User: What surface does this nanobody cover on its target, a deoxycytidylate deaminase from an unclassified Caudoviricetes virus?

Target: MLKWRKRFLRLAREVASWSKDPSTKVGCVVVDPKTKKIISLSYNGFPRNHPDDEELYKDRQYKLDNIIHAEMNSVIGNDVNGMDLYVWPFFCCSNCAKHVVQSGIKMVCSSNLTPERWIDDLNKSKSIFETSEVEYIIFKDKFLDMSEDEIEIEVIVDEGYIKPASW

Starting nanobody: QVQLQESGGGLVQAGGSLRLSCAASGTDISSAVNGWYRQAPGKEREFVAAIEFSGYTFYADSVKGRFTISRDNAKNTVYLQMNSLKPEDTAVYYCAVAPPDKSSGRSRVYWGQGTQVTVSS

In silico complex, binder last:
């Protein structure tokens, strides 16, 4: 299963590059773990039907007031119950975590590139997921570029709340 | 309006080869994530292969080493070269294209109509 988690985290990283946010680019992939079918590809951006004006992303307060997080874009309007969510470069914020739980996502995977200033909020997200029995794995970012033949859990995992069979 | 047209399916003997094509219009595949899926009778549609816009490719375990996804950006076309075909590869094959959205942070997955591949013993 780890090789597929690497592939989908790499895809989330690719999708993050579609974001027009000049400072924070986040990509998200939702997958059916049985069929490996990609359910959604999403990134942080302005709401549906918002004008395509990239200068508004440079206005920090306007951006903060209007941006939709990648995780929210991935679960709103999609049937994601029982699916896995992959997010890059860092774990869900606590607000998104509540909605991810409510959507029926069962597993969340991310890289560990969380800025220091967000660590407290990341800890809230972990608690939200653990309380509602949503599994998660936070990988060291280097995992995405490692050979699939050289992967060992202790080398590639930063933190996790996961059943042994879900590896 | 995005349209995907698959071609290249048909009947082939086991061990044979086919090349599927997916011609896209209304979207630019060079900036999209492109893939192939398949659905056998009575089964769910399953992943076969993907090519990211960066060129990175990955495959389902059942087809790795036999199938190759590629693209021709100038022709706006995605391909699936299928070699060493087995009866288990019999399915309808669907092209999927997921481009960035200009106005929001959501990519819509567009699907072709499908092309039948039948591999006889």
């Amino acid at each position: 299963m780890l090789k597929w988690r690497k592939r989908f985290l790499r895809l989330a990283r690719e999708v993050a590059s579609w974001s027009k946010d000049p400072s924070t680019k986040v990509g998200c992939v939702v997958v059916d773990p049985k069929t490996k079918k990609i359910i959604s590809l999403s990134y942080n951006g302005f709401p549906r039907n918002h004008p395509d004006d990239e200068e508004l992303y440079k206005d920090r307060q306007y951006k903060l007031d209007n941006i939709i997080h990648a995780e929210m874009n991935s679960v709103i309007g999609n049937d994601v119950n029982g699916m896995d969510l992959y997010v890059w470069p860092f774990f869900c914020c606590s607000n998104c975590a509540k909605h991810v739980v409510q959507s029926g996502i069962k597993m969340v995977c991310s890289s560990n590139l969380t800025p220091e200033r967000w660590i407290d909020d990341l800890n809230k997200s972990k608690s939200i997921f653990e309380t509602s029995e949503v599994e998660y794995i936070i990988f060291k970012d280097k995992f995405l570029d490692m050979s699939e033949d050289e992967i060992e859990i202790e080398v590639i995992v930063d933190e996790g709340y996961i059943k042994p069979a879900s590896w | 309006q995005v349209q995907l047209q698959e071609s290249g399916g048909g009947l082939v003997q086991a061990g044979g080869s086919l090349r599927l094509s997916c011609a896209a219009s209304g979207t630019d595949i060079s900036s999209a994530v492109n893939g192939w899926y398949r659905q056998a009778p009575g089964k769910e549609r399953e992943f076969v292969a993907a090519i990211e816009f960066s060129g990175y490719t990955f495959y389902a375990d059942s087809v790795k080493g036999r199938f190759t996804i590629s693209r021709d950006n100038a022709k706006n076309t995605v391909y699936l070269q299928m070699n060493s075909l087995k009866p288990e590869d019999t399915a309808v094959y669907y092209c999927a294209v997921a481009p960035p959205d200009k106005s929001s942070g959501r990519s819509r997955v567009y699907w072709g109509q499908g092309t039948q591949v039948t591999v006889s013993s």

Expert: It covers the target's helix running past Trp4, Arg7, Glu14 and Trp18, the strand from Ile39 to Tyr43, and nearby loops. Numbering is sequential along each chain, with no antibody scheme. All structures and binding outcomes here are computed, and none has been measured.

User: Binder Phe53 lies against target Glu14 and Trp18, Asp101 and Gly105 hydrogen-bond to target Tyr43, and Arg106 to the target backbone at Asn73 and Ile76. Should I expect p.Phe53Arg, p.Asp101Phe, p.Gly105Glu and p.Arg106Tyr to change binding?

Expert: Yes, predicted binding is far worse. No reliable pose emerges, so the contacts cannot single out a cause.

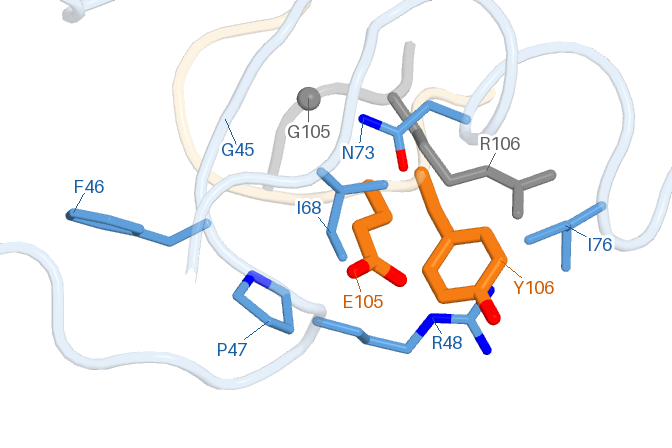
Binder p.Arg106Tyr and p.Gly105Glu overlaid on the earlier pose near target Phe46, Arg48 and Asn73, with old side chains gray, new ones orange and target residues blue. Only one of the repeated predictions is pictured each time, with dashes for its possible hydrogen bonds; the text follows the consensus of the predictions, so the two can differ.

User: Binder Tyr56 rests on target Arg10. Does p.Tyr56Phe, with p.Phe53Leu, p.Gly105Leu and p.Arg106Tyr, hurt binding?

Expert: Yes, badly, in the prediction. Phe56 keeps its contact and Leu105 meets target Tyr43 and Gly45, but Leu53 loses target Trp18 and Tyr106 only grazes the surface. Arginine can donate several hydrogen bonds to backbone carbonyls, so its loss may contribute.

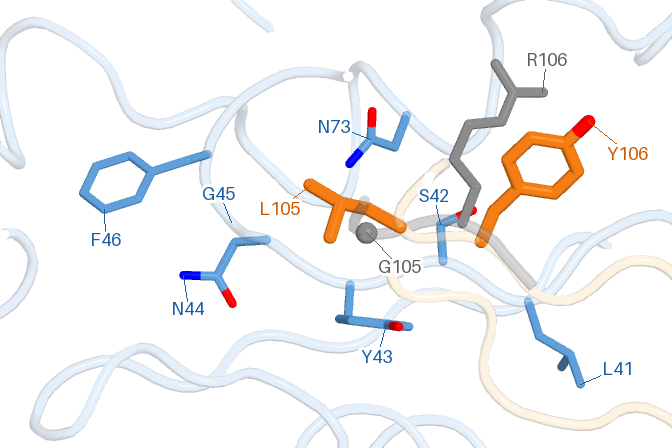
Binder p.Arg106Tyr and p.Gly105Leu near target Ser42, Tyr43 and Asn73.

User: Binder Ala32 brushes target Trp18, Pro100 sits against it, and Ser107 pairs backbones with target Leu41. Do p.Ala32Leu, p.Pro100Ile, p.Arg106Ala and p.Ser107Val gain or lose affinity?

Expert: They lose much predicted affinity, and the docking becomes uncertain. Alanine cannot make arginine's side-chain hydrogen bonds, though any of the four could matter.

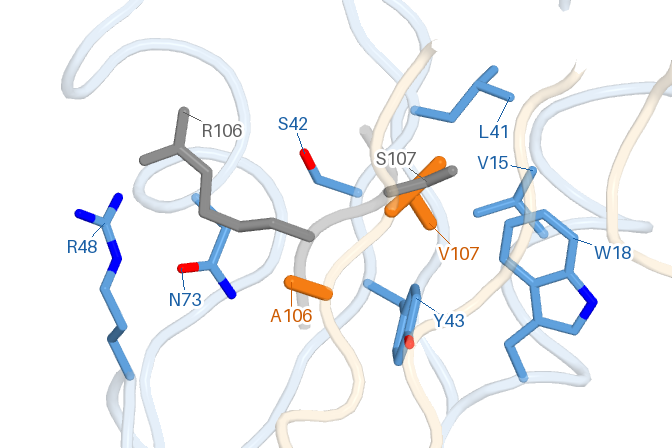
Binder p.Arg106Ala and p.Ser107Val overlaid on the earlier pose near target Leu41 and Asn73.

User: Binder Ser31 makes a backbone hydrogen bond to target Trp18, and Ala98 skims that ring and target Leu41. Is the variant with p.Ser31Ile, p.Tyr56Gln, p.Ala98Val and p.Arg106Asn worse?

Expert: Yes, it is predicted to be far worse, with no trustworthy pose. Asparagine is polar but perhaps too short to stand in for Arg106.

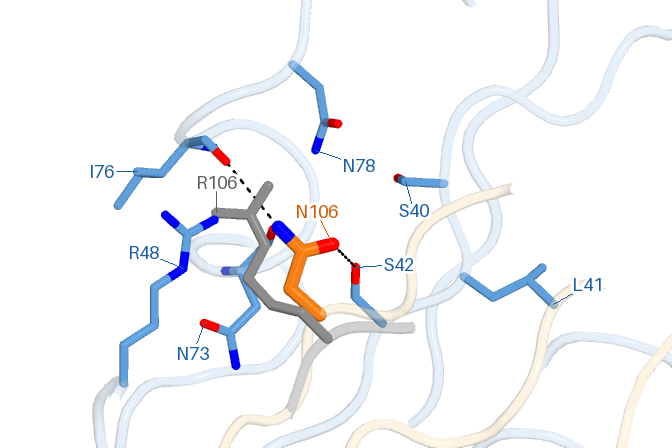
Binder p.Arg106Asn near target Ser42, Asn73 and Ile76.

User: Binder Tyr56 still contacts target Arg10, and Pro100 target Trp18. Can p.Tyr56Arg with p.Pro100Leu be regarded as beneficial?

Expert: No, the pair is predicted to be highly detrimental, and the pose is unresolved. Arg56 would put a positive charge beside target Arg10, which may repel it. The starting design remains the running best.

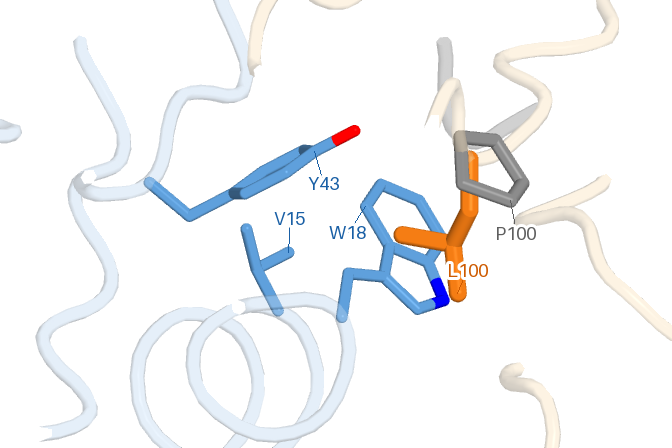
Binder p.Pro100Leu overlaid on the earlier pose near target Val15, Trp18 and Tyr43.

User: Binder Phe58 touches target Trp4 and Arg7, and Asp101 bonds through its backbone to target Tyr43. Is binding impaired by p.Phe58Met and p.Asp101Ser?

Expert: Not at all; predicted binding is enhanced, and both carry forward in the new running best. Met58 keeps only target Arg7, Ser101 retains the backbone bond, and binder Glu46 now meets target Thr35. These small shifts do not clearly explain the gain.

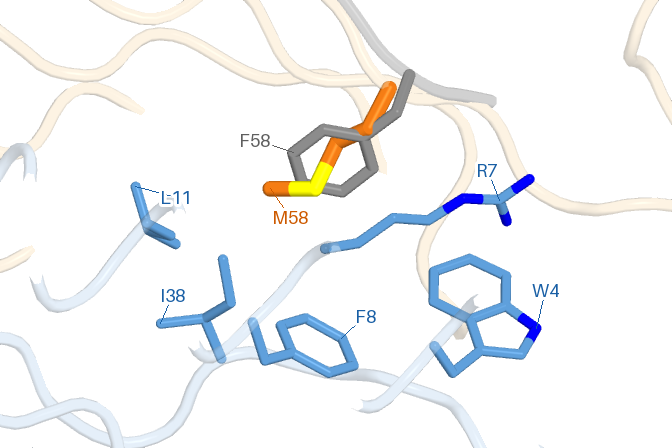
Binder p.Phe58Met near target Trp4, Arg7 and Phe8.

User: Binder Phe53 contacts target Glu14 and Trp18, and Ser107 lies along target Leu41. Should I expect p.Phe53Gly and p.Ser107His to leave binding intact?

Expert: No, expect a large loss, with no dependable pose. Glycine removes an aromatic contact, while histidine may crowd the strand pairing.

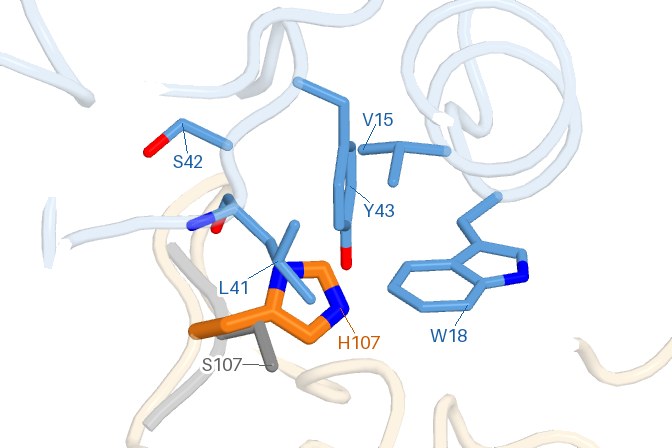
Binder p.Ser107His near target Trp18, Leu41 and Tyr43.

User: Binder Ser31 and Pro100 meet target Trp18, Glu52 touches target Leu11 and Glu14, and Gly105 pairs backbones with target Tyr43. Do p.Ser31Glu, p.Glu52Thr, p.Pro100Leu and p.Gly105His hurt binding?

Expert: No, they help predicted binding, and all four join the running best. Glu31 leans on target Trp18. Thr52 replaces a like-charge encounter with a hydrogen bond to target Glu14. Leu100 fills a hydrophobic patch of target Val15, Trp18, Leu41 and Tyr43. His105 keeps the backbone pairing and adds hydrogen bonds and packing around target Tyr43 and Phe46. None earns sole credit, but Leu100's presence here suggests Arg56 drove that earlier pair's loss.

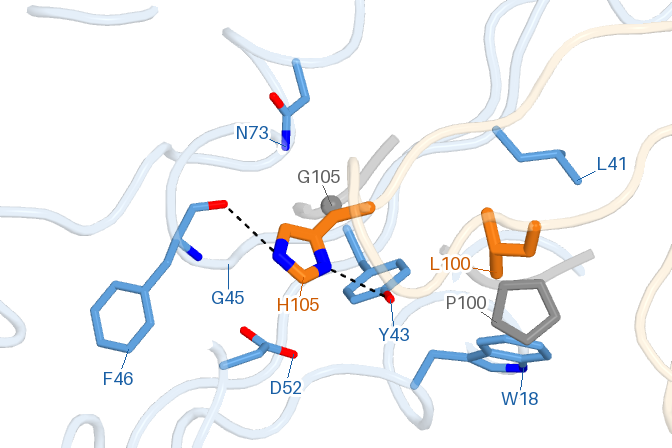
Binder p.Gly105His and p.Pro100Leu near target Trp18, Tyr43 and Phe46.

User: Binder Phe53 and Leu100 both touch target Val15 and Trp18, Ser101 bonds to target Tyr43, and Ser103 grazes target Pro47 to Asn49. Do p.Phe53Ile, p.Leu100Tyr, p.Ser101Ile and p.Ser103Ala gain or lose affinity?

Expert: Predicted affinity falls steeply, and no convincing pose remains. Tyrosine may be too bulky for leucine's niche, and the ring at binder position 53 is gone too.

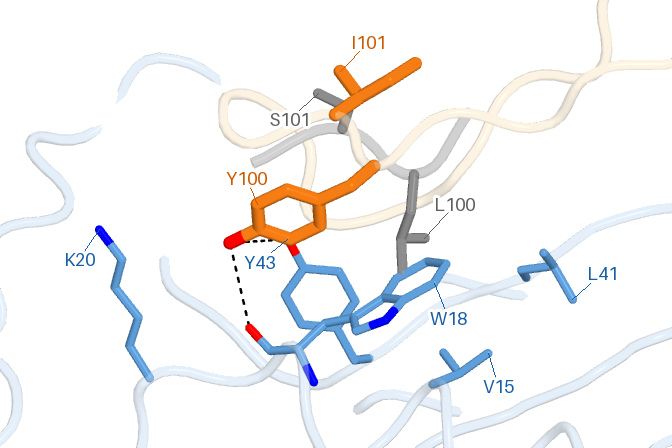
Binder p.Leu100Tyr and p.Ser101Ile near target Val15, Trp18 and Tyr43.

User: Binder Ser104 touches target Arg48, and His105 spans target Tyr43, Gly45 and Phe46. Is the variant with p.Ser104Tyr and p.His105Val worse than the running best?

Expert: Yes, far worse by prediction, and its placement is uncertain. A large ring beside a beta-branched residue may distort this stretch of CDR3.

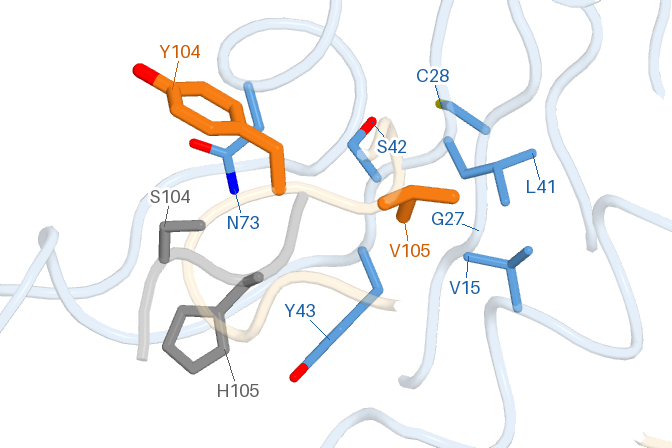
Binder p.His105Val and p.Ser104Tyr overlaid on the earlier pose near target Leu41, Tyr43 and Asn73.

User: Binder Ser54 hydrogen-bonds to target Glu14, and Lys102 rests on target Trp18. Are p.Ser54Tyr and p.Lys102Asn, with p.Phe53Gly and p.Ser104Ile, beneficial?

Expert: No, they are predicted to be very detrimental, leaving no credible pose. Losing Phe53 and enlarging residue 104 both echo earlier losses, but neither is isolated.

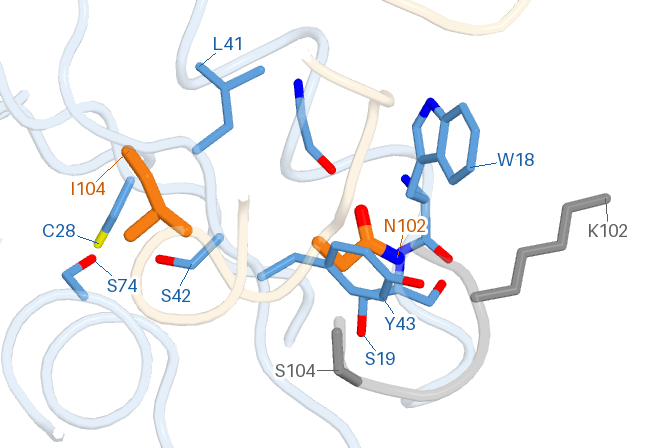
Binder p.Ser104Ile and p.Lys102Asn overlaid on the earlier pose near target Trp18 and Tyr43.

User: Binder Glu31 touches target Trp18, Met58 target Arg7, Ser104 target Arg48, and His105 the target's Tyr43 region. Is binding impaired by p.Glu31Asn, p.Met58Phe, p.Ser104Gly and p.His105Gly?

Expert: Yes, predicted binding is impaired. Asn31 stays on target Trp18 and Phe58 regains target Trp4, but Gly104 makes little contact and Gly105 keeps only the backbone pairing. Adjacent glycines may loosen the loop.

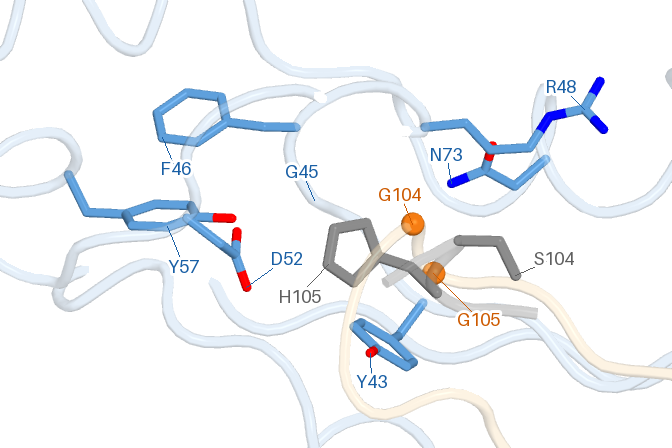
Binder p.His105Gly and p.Ser104Gly near target Tyr43, Phe46 and Arg48.

User: Binder Lys102 lies on target Trp18, and Val109 just reaches target Ile38 and Ile39. Should I expect p.Lys102Arg and p.Val109Ile to change binding?

Expert: Yes, for the better in the prediction, and both enter the running best. Arg102 forms a salt bridge with target Asp52 and hydrogen-bonds to the target's Trp18 backbone, despite lying near positive target Lys20. Ile109 settles against both isoleucines, and Met58 gains target Phe8 and Leu11. Added reach at either substituted position could explain the gain.

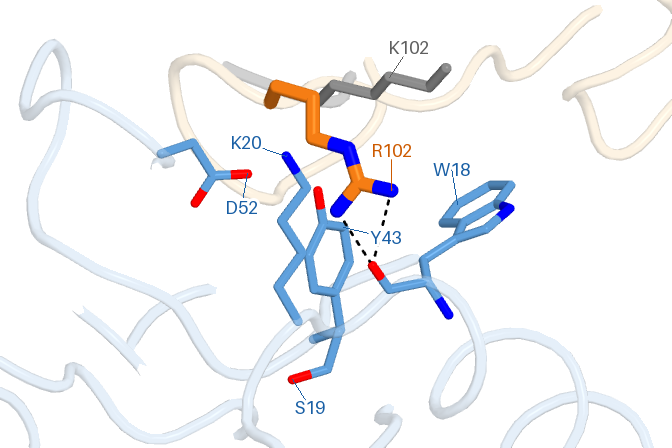
Binder p.Lys102Arg near target Trp18, Lys20 and Asp52.

User: Binder Ala32 skims target Trp18, while Arg106 touches target Ser42 and Asn78 and bonds to the target backbone at Asn73 and Ile76. Do p.Ala32Trp and p.Arg106Asn hurt binding?

Expert: Yes, severely by prediction, and no firm pose is found. Shortening Arg106 probably forfeits those bonds, though tryptophan may also simply not fit.

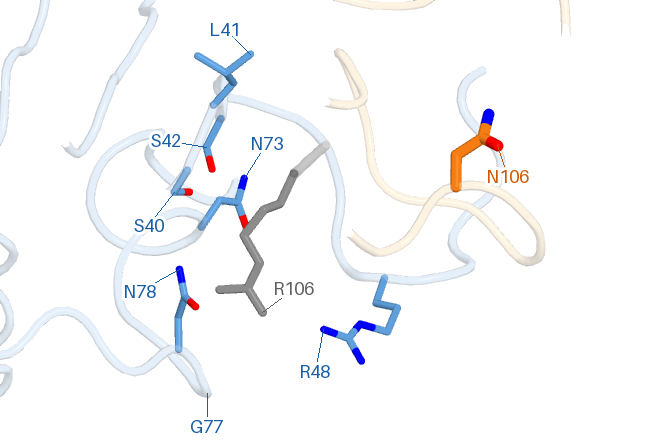
Binder p.Arg106Asn overlaid on the earlier pose near target Ser42, Asn73 and Asn78.

User: Binder Ser54, Tyr59 and Ser103 hydrogen-bond to target Glu14, Arg7 and Asn49, respectively, and Arg102 pairs with target Asp52. Do p.Ser54Thr, p.Tyr59Trp, p.Arg102Gln and p.Ser103Met gain or lose affinity?

Expert: They lose predicted affinity. Thr54 and Trp59 keep their bonds, but neutral Gln102 gives up the salt bridge and Met103 the backbone pairing. The CDR3 losses seem the likelier cause.

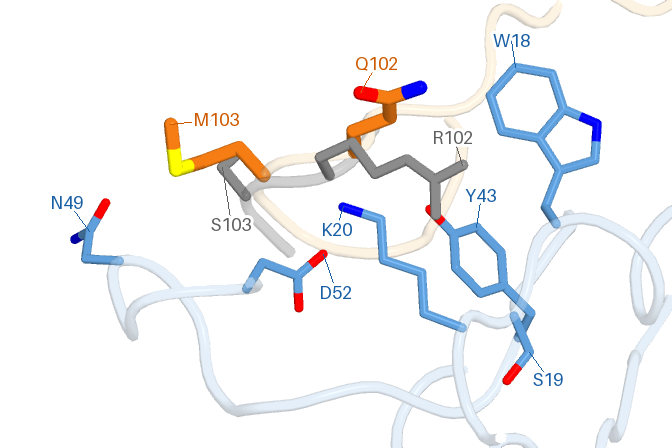
Binder p.Arg102Gln and p.Ser103Met near target Trp18, Asn49 and Asp52.

User: Binder Glu31 and Ala32 now only brush target Trp18. Is the variant with p.Glu31Asp and p.Ala32Ile worse?

Expert: Yes, it is predicted to be worse. Asp31 remains marginal and Ile32 finds no steady partner. Elsewhere, binder Tyr56 slips off target Glu14 and His105 loses its packing against target Phe46, so the effect may be indirect.

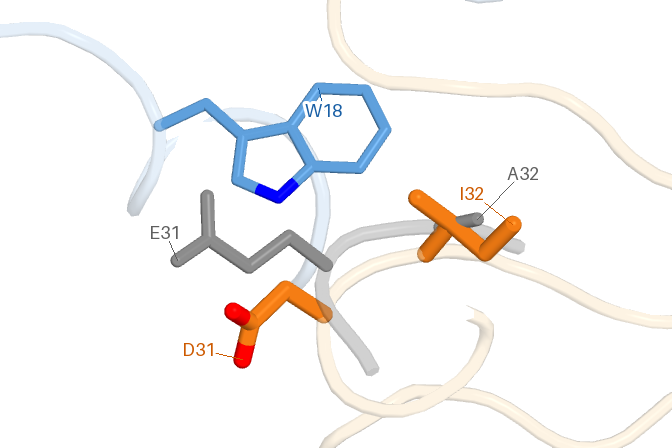
Binder p.Glu31Asp and p.Ala32Ile near target Trp18.

User: Binder Thr52 bonds to and lies against target Glu14, and His105 covers target Tyr43, Gly45 and Phe46. Can p.Thr52Ser with p.His105Gly be regarded as beneficial?

Expert: No, the pair is predicted to be inconsequential, and the running best stands. Ser52 keeps the hydrogen bond, Gly105 keeps the backbone pairing, and binder Ser104 adds a bond to target Tyr43. Histidine's side chain thus seems dispensable here, so the earlier variant with Gly105 may have suffered from its other substitutions.

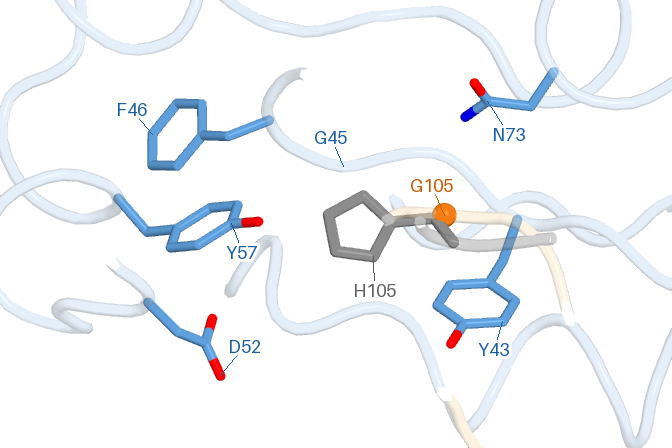
Binder p.His105Gly near target Tyr43, Gly45 and Phe46.

User: Binder Ser54 bonds to target Glu14, Ser103 pairs with target Asn49, Ser104 grazes target Arg48 and Asn73, and Ile109 meets target Ile38 and Ile39. Is binding impaired by p.Ser54Tyr, p.Ser103Asp, p.Ser104Asn and p.Ile109Val?

Expert: Yes, predicted binding is greatly impaired. Tyr54 reaches target Ser17 but loses the side-chain bond to target Glu14. Asp103 has no stable contact, Asn104 stays peripheral, and Val109 draws back from the isoleucines. These losses plausibly add up.

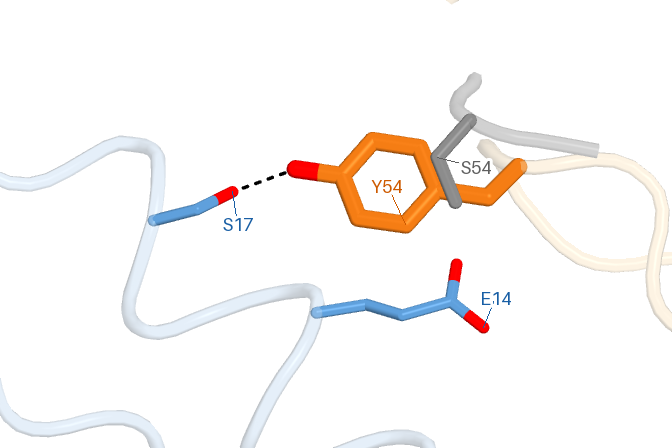
Binder p.Ser54Tyr near target Glu14 and Ser17.

User: Which design is best overall?

Expert: The one carrying p.Ser31Glu, p.Glu52Thr, p.Phe58Met, p.Pro100Leu, p.Asp101Ser, p.Lys102Arg, p.Gly105His and p.Val109Ile. It is predicted to bind far better than the start, with a confidently modelled interface.

Final nanobody: QVQLQESGGGLVQAGGSLRLSCAASGTDISEAVNGWYRQAPGKEREFVAAITFSGYTMYADSVKGRFTISRDNAKNTVYLQMNSLKPEDTAVYYCAVAPLSRSSHRSRIYWGQGTQVTVSS

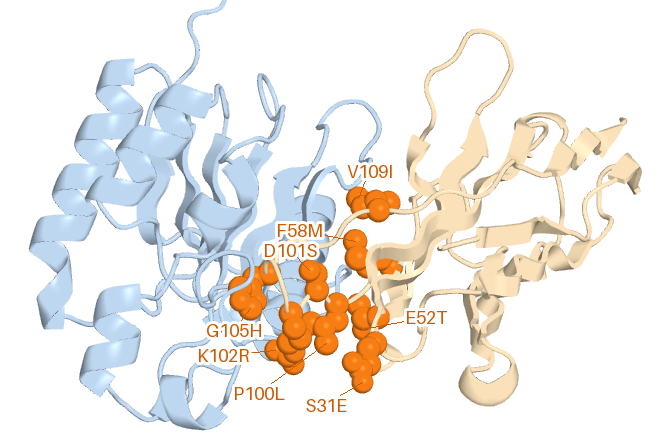
The final complex, with the target pale blue, the binder pale orange and side chains that differ from the start as orange spheres.

User: What does this target want from a binder?

Expert: The predictions favor a CDR3 whose backbone pairs with target Leu41 and Tyr43 through binder positions 107 and 105, with histidine or glycine at 105. Around that, they favor Leu100 against target Trp18 and Tyr43, Arg102 reaching target Asp52, Arg106 bonding to the target backbone, and Ile109 on the target's isoleucines.

Along the helix, they favor a small hydroxyl residue at binder position 52 and serine at 54 facing target Glu14, aromatic Phe53 and Tyr56, and flexible Met58. Binder framework residues Tyr37, Glu44, Phe47 and Trp111 hold the target's Lys34 to Ile38 segment throughout.

They disfavor replacing binder Phe53 or Arg106, enlarging binder residues 32, 103, 104 or 107, and placing like charges opposite target Arg10 or Glu14. Every variant combines substitutions, so each of these preferences is an inference.